# An antibody Fv against an ABM domain-containing protein from Actinomycetes

Target: MTFTVFLEMTVRPDADDAAEIAREVLSQTGAREGIESLEVLVDDADPLKWVVIEKWASVEARNAYVAWRASPEGANRLGDIMATPPVFRTFESTVPLT

Starting Fv, with each chain numbered sequentially: VH: EVQLVESGGGLVKPGGSLRLSCAASGFKLKSFTTHWVRQTPEKRLEWVATIWGIFGFKYFPDSVKGRFTISRDNAKNSLYLQMNSLRAEDTAVYYCARSVDLDTYENEYAIDVWGQGTTVTVSS VL: DIVMTQTPLSLSVTPGQPASISCKSSQRVRYSEGDSLLNWYLQKPGQSPQLLIYYDENLFSGVPDRFSGSGSGTDFTLKISRVEAEDVGVYYCMQNFAFPYTFGGGTKVEIK

All structures here are computed, and each mutation's effect is inferred from those predictions rather than measured.

## The VL loops and CDR-H2

Problem 1. What follows from changing VL Ser36 to Asp and VL Phe99 to Tyr?

Solution. Predicted affinity rises, making this the incumbent, the design that later steps build on. Tyr99 keeps the backbone hydrogen bond with target Ala83 and the packing against Thr84 and Pro85, and now also rests against Ala83. Position 36 has no lasting contact either way, though its contribution cannot be excluded.

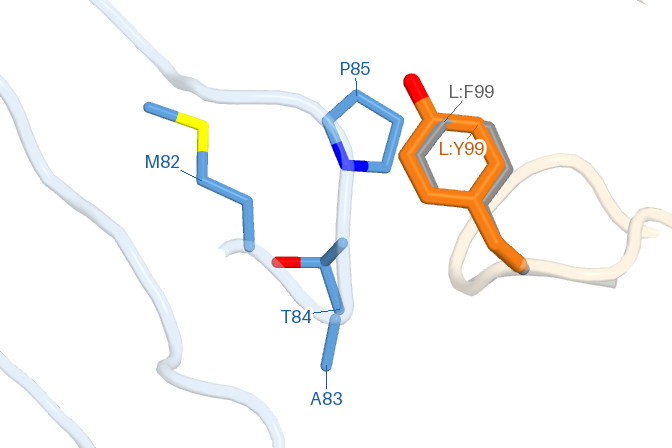
VL Phe99 to Tyr beside target Met82 through Pro85, with the old side chain gray, the new orange and the target blue. Each close-up shows one of several predicted models, with close polar atoms joined by dashes; the text counts only contacts that most of the models share.

Problem 2. How do VH Trp52 to Asp, VH Ile54 to Gln and VL Tyr31 to Asn fare?

Solution. They rank better and are kept. Asp52 gives up tryptophan's packing against target Pro86 and Phe88, and Asn31 loses a faint touch on target Val87. Gln54 leaves target Ala70 for Phe88, its backbone hydrogen bonding to Arg62. The whole pose shifts, so the gain may reflect a new fit overall.

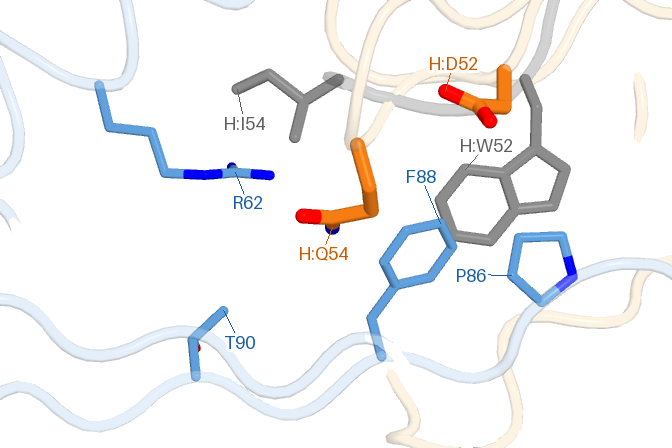
VH Ile54 to Gln and Trp52 to Asp near target Arg62, Pro86 and Phe88, with the old binder overlaid on the new pose.

Problem 3. What about VH Phe57 to Asp, VH Asn107 to Gln and VL Phe97 to Leu?

Solution. The variant ranks far worse and cannot be placed reliably. In the incumbent, Phe57 lies against target Leu78 and Met82, Asn107 hydrogen bonds to target Phe88's backbone, and Phe97 grazes the target. Putting a charge against hydrophobic residues is one plausible cost.

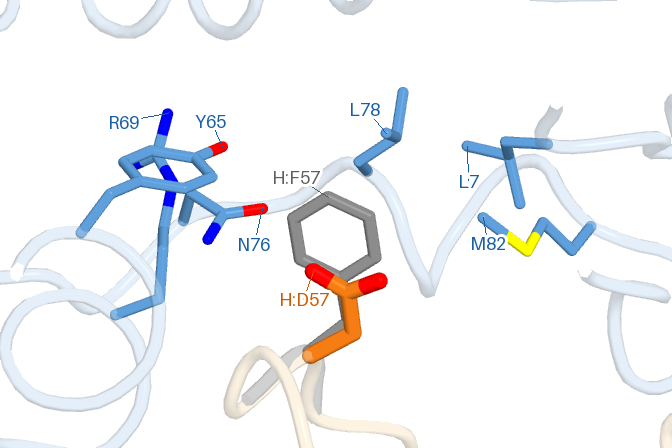
VH Phe57 to Asp, overlaid on the earlier pose, near target Leu7, Leu78 and Met82.

Problem 4. Where do VH Tyr105 to Gln and VL Tyr99 to Ile leave the design?

Solution. It comes out behind in the prediction. Gln105 loses target Arg89, while Ile99 retains the backbone bond to target Ala83 but misses Met82. Either aromatic ring may have supplied useful packing.

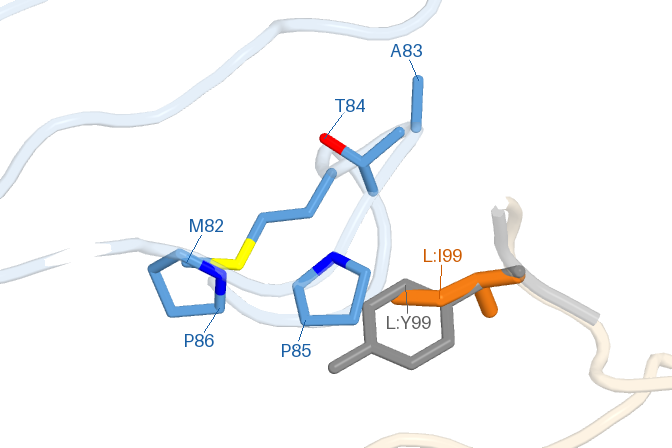
VL Tyr99 to Ile beside target Met82 through Pro86.

Problem 5. What comes of VH Gln54 to Val, Phe57 to Arg and Lys58 to Arg?

Solution. Predicted affinity falls steeply, leaving the pose uncertain. The step alters residues that meet target Phe88 (Gln54), Leu78 and Met82 (Phe57), and the backbone from Arg69 through Ser71 (Lys58). Charge at VH position 57 is again a suspect.

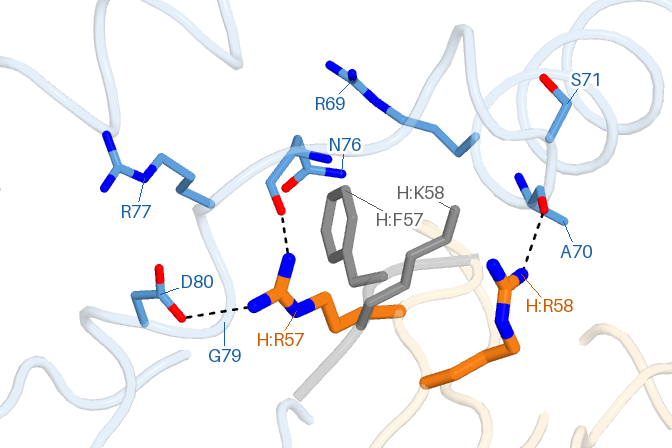
VH Phe57 to Arg and Lys58 to Arg near target Arg69, Ala70 and Ser71.

## Around target Phe88 and Pro85

Problem 6. How does the design respond to VH Thr33 to Asn and Phe55 to Ala?

Solution. It is predicted to bind far more tightly and becomes the incumbent. Ala55 sheds contacts with target Val5, Leu7 and Arg62 but keeps Phe88, while VH Phe57 trades target Met82 for Phe88. A smaller side chain may let the loop settle better. Position 33 stays off the interface, but neither mutation is tested alone.

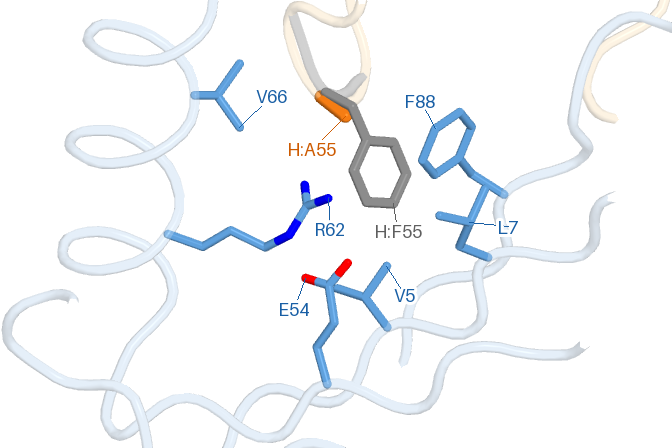
VH Phe55 to Ala near target Val5, Leu7, Arg62 and Phe88.

Problem 7. What do VH Ile51 to Phe and Asp52 to Ser do?

Solution. They give a far poorer predicted binder with no dependable placement. Ile51 had rested against target Ala70, and Asp52 now meets target Phe88 in the incumbent. The larger ring may crowd the helix, or serine may change the loop's shape.

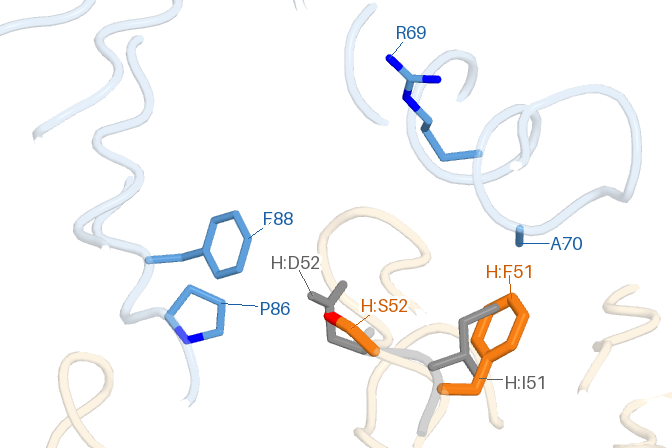
VH Ile51 to Phe and Asp52 to Ser near target Ala70 and Phe88.

Problem 8. What about VL Phe60 to Ala and Tyr101 to Phe?

Solution. The ranking is about level, so the incumbent stays. Position 60 makes no stable contact, and either ring at 101 covers target Pro85, suggesting that the hydroxyl is dispensable.

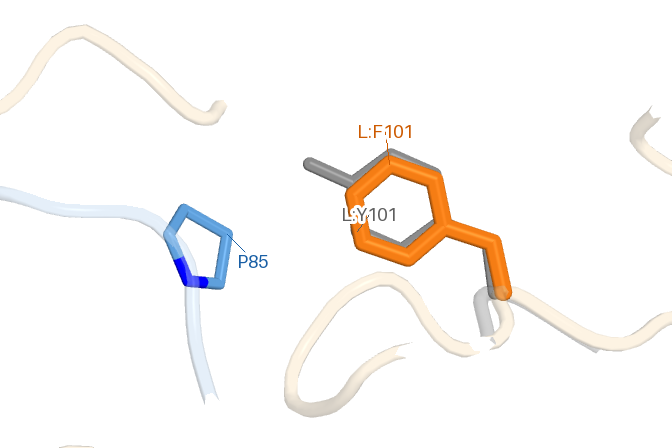
VL Tyr101 to Phe beside target Pro85.

Problem 9. How do VH Asp52 to Phe, VH Lys58 to Phe and VL Phe97 to Asn fare?

Solution. They rank far worse. Phe58 reaches target Ala75 and Asn76, but its ring cannot replace lysine's hydrogen bonds to the target backbone, a likely cost. Position 52 moves from target Phe88 to Pro86, Asn97 remains marginal, and VL Tyr99 loses target Met82.

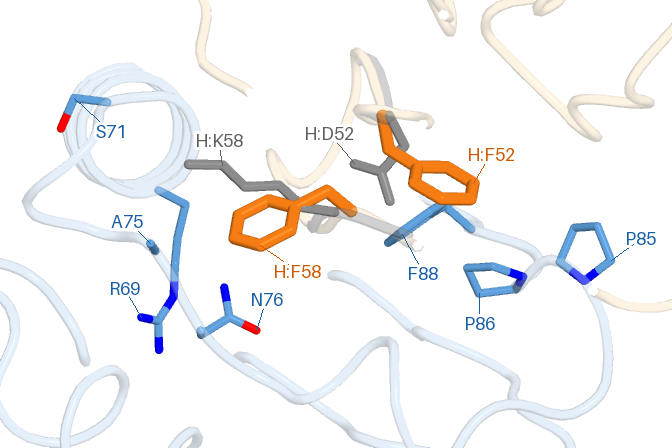
VH Lys58 to Phe and Asp52 to Phe near target Ala75, Asn76, Pro86 and Phe88.

Problem 10. What follows from VH Gly56 to Leu, VH Phe57 to Met and VL Tyr99 to Gly?

Solution. Predicted affinity falls sharply, and no trustworthy pose emerges. Gone are the Phe57 ring, set among target Leu7, Arg69, Leu78 and Phe88, and the Tyr99 ring over target Met82, Thr84 and Pro85. Leucine may also strain the loop where glycine fitted.

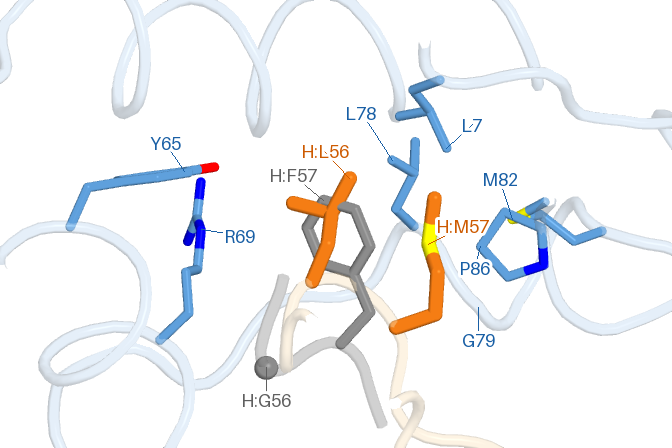
VH Phe57 to Met and Gly56 to Leu near target Leu7, Arg69 and Leu78.

Problem 11. Where do VL Phe97 to Tyr, Ala98 to Tyr and Tyr101 to Phe lead?

Solution. Predicted affinity holds roughly steady, and none is kept. Both new tyrosines turn glancing contacts into packing against target Thr84, while Phe101 retains target Pro85. Extra coverage here appears to add little.

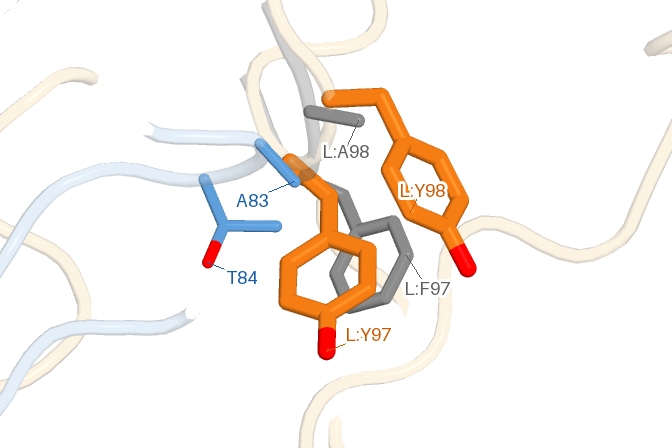
VL Phe97 to Tyr and Ala98 to Tyr beside target Ala83 and Thr84.

## CDR-H2 and the surrounding loops

Problem 12. What happens with VH Ala55 to Trp and Tyr59 to Lys?

Solution. The variant comes out far behind in the prediction, its placement unresolved. Tryptophan returns bulk beside target Phe88, and lysine replaces a ring lying across target Gly79, Met82 and Pro86. Crowding or lost nonpolar packing could be responsible.

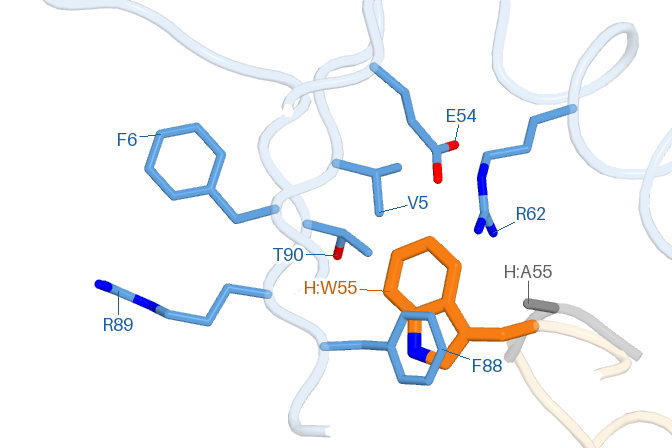
VH Ala55 to Trp, overlaid on the earlier pose, near target Val5, Arg62 and Phe88.

Problem 13. What comes of VH Gly56 to Ser, VL Asp56 to Ala and VL Asn96 to Thr?

Solution. The design ranks far worse and lacks a reliable pose. Contacts hardly explain this: Gly56 only brushes target Val66, Arg69 and Ala70, Asn96 grazes target Pro85, and VL Asp56 has no regular partner. Glycine's backbone freedom may matter, consistent with step 10.

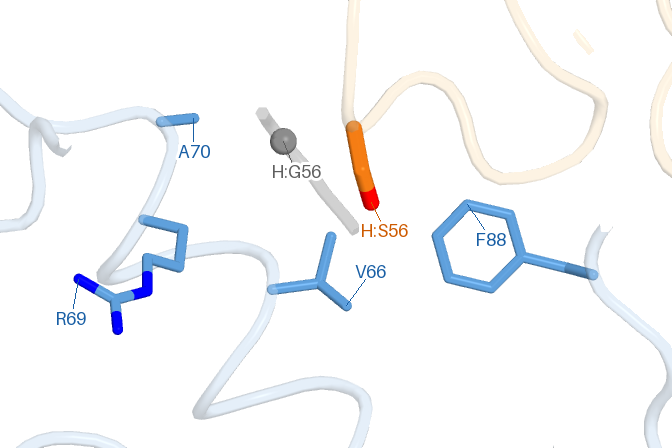
VH Gly56 to Ser near target Val66, Arg69 and Ala70.

Problem 14. How do VH Gly53 to Ala and VL Ser32 to Asp compare with the incumbent?

Solution. They rank about equal and are not adopted. Position 53 still skims target Val66. Asp32 forms a salt bridge with target Lys49 where serine had no steady partner, without evident net benefit.

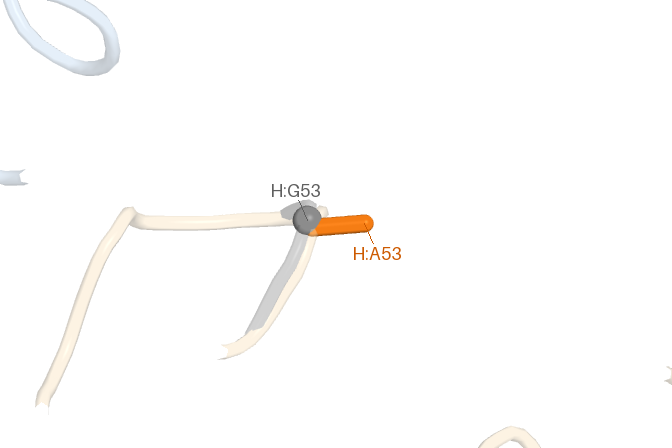
VH Gly53 to Ala, with no target residue near enough to draw.

Problem 15. What do VH Asp52 to Gly and Tyr59 to Val do?

Solution. The variant is predicted to bind far more weakly. Gly52 loses target Phe88, and Val59 retains only a faint touch on target Gly79. VH Phe57 leaves target Leu7, Arg69 and Leu78 for Met82 and Pro86, perhaps filling the space tyrosine vacates.

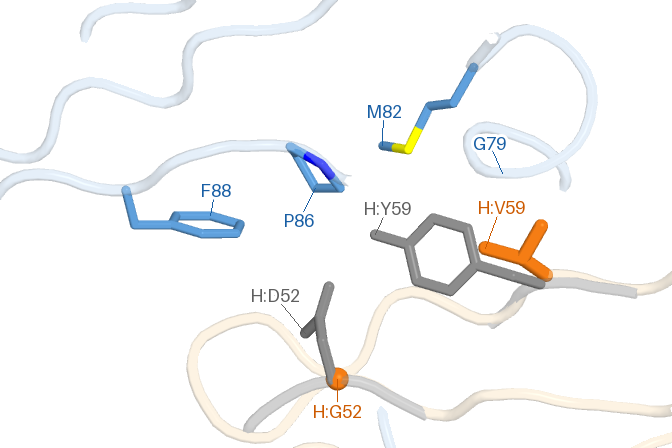
VH Tyr59 to Val and Asp52 to Gly near target Gly79, Met82, Pro86 and Phe88.

Problem 16. What about VH Glu106 to Gln and VL Ala98 to Tyr?

Solution. The prediction is essentially unchanged, and the incumbent stands. Gln106 drops a marginal contact with target Phe88, while Tyr98 again meets target Thr84 to little apparent effect.

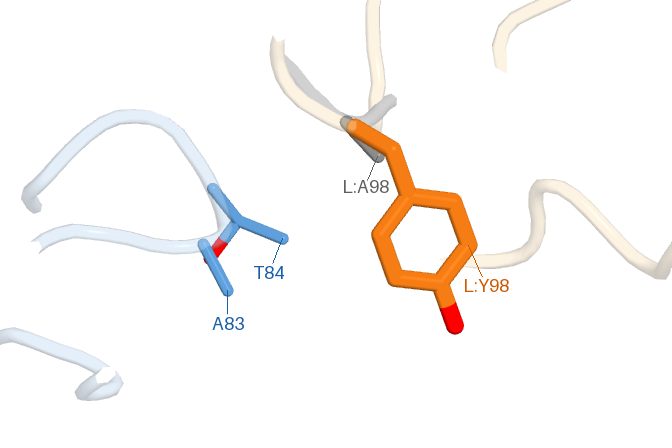
VL Ala98 to Tyr beside target Ala83 and Thr84.

Problem 17. How does the design respond to VH Ala55 to Val and Lys58 to Arg?

Solution. It is a poorer predicted binder. Arg58 preserves the hydrogen bonds but shifts its packing from target Ala70 to Ala75. Val55 adds target Tyr65 and Arg69 as VH Phe57 loses Arg69, so even modest bulk at 55 may disturb the loop.

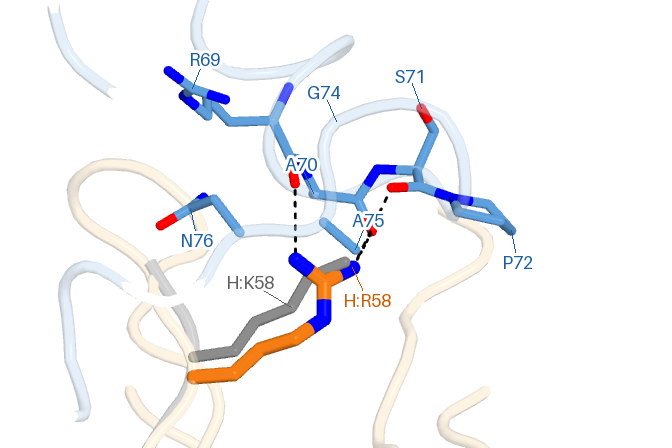
VH Lys58 to Arg near target Arg69, Ala70, Ser71 and Ala75.

Problem 18. What follows from VH Gly53 to Ala, VH Asp101 to Glu and VL Asp35 to Thr?

Solution. The variant roughly ties with the incumbent, which remains. Ala53 skims target Val66 as glycine does, and the other positions make no lasting contact before or after.

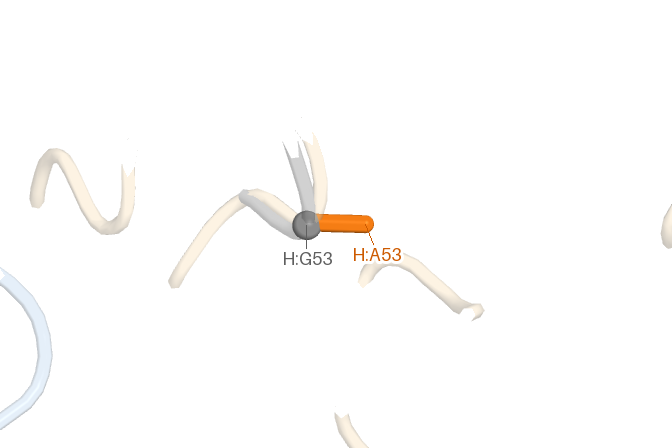
VH Gly53 to Ala, with no target residue within drawing range.

## The whole interface

The best design comes from step 6 and ranks far better than the start. It carries VH Asn33, Asp52, Gln54 and Ala55, with VL Asn31, Asp36 and Tyr99.

Final Fv: VH: EVQLVESGGGLVKPGGSLRLSCAASGFKLKSFNTHWVRQTPEKRLEWVATIDGQAGFKYFPDSVKGRFTISRDNAKNSLYLQMNSLRAEDTAVYYCARSVDLDTYENEYAIDVWGQGTTVTVSS VL: DIVMTQTPLSLSVTPGQPASISCKSSQRVRNSEGDDLLNWYLQKPGQSPQLLIYYDENLFSGVPDRFSGSGSGTDFTLKISRVEAEDVGVYYCMQNFAYPYTFGGGTKVEIK

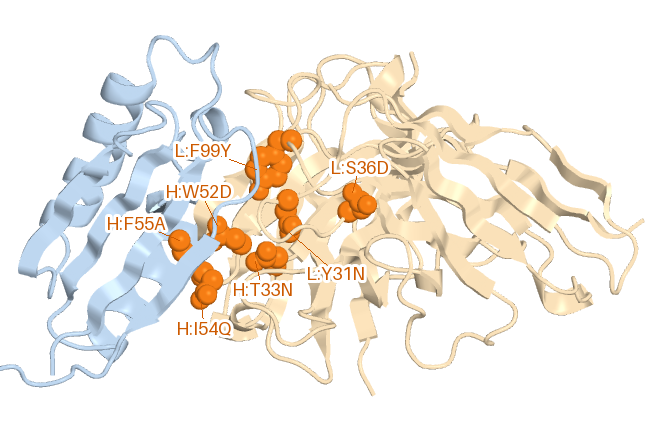
The final complex, with the target pale blue, the binder pale orange and mutated side chains as orange spheres.

Because every step combines mutations, preferences at single positions are inferences. The predictions favor an interface centred on CDR-H2: small residues at VH 55 and 56, Asp52 and Gln54 beside target Phe88, and aromatic rings at VH 57 and 59 over the target's nonpolar Leu7, Leu78, Met82 and Pro86. They also favor VH Ile51 against target Ala70, and VH Lys58 donating hydrogen bonds to the neighbouring target backbone.

Along target Met82 through Phe88, the favored design places aromatic rings at VL 99 and 101 and hydrogen bonds to the backbone through VL Tyr99 and VH Asn107. The predictions disfavor bulk at VH 55, charge at VH 57, and losing the rings at VH 59 or VL 99, while extra packing against target Thr84 brings no evident gain.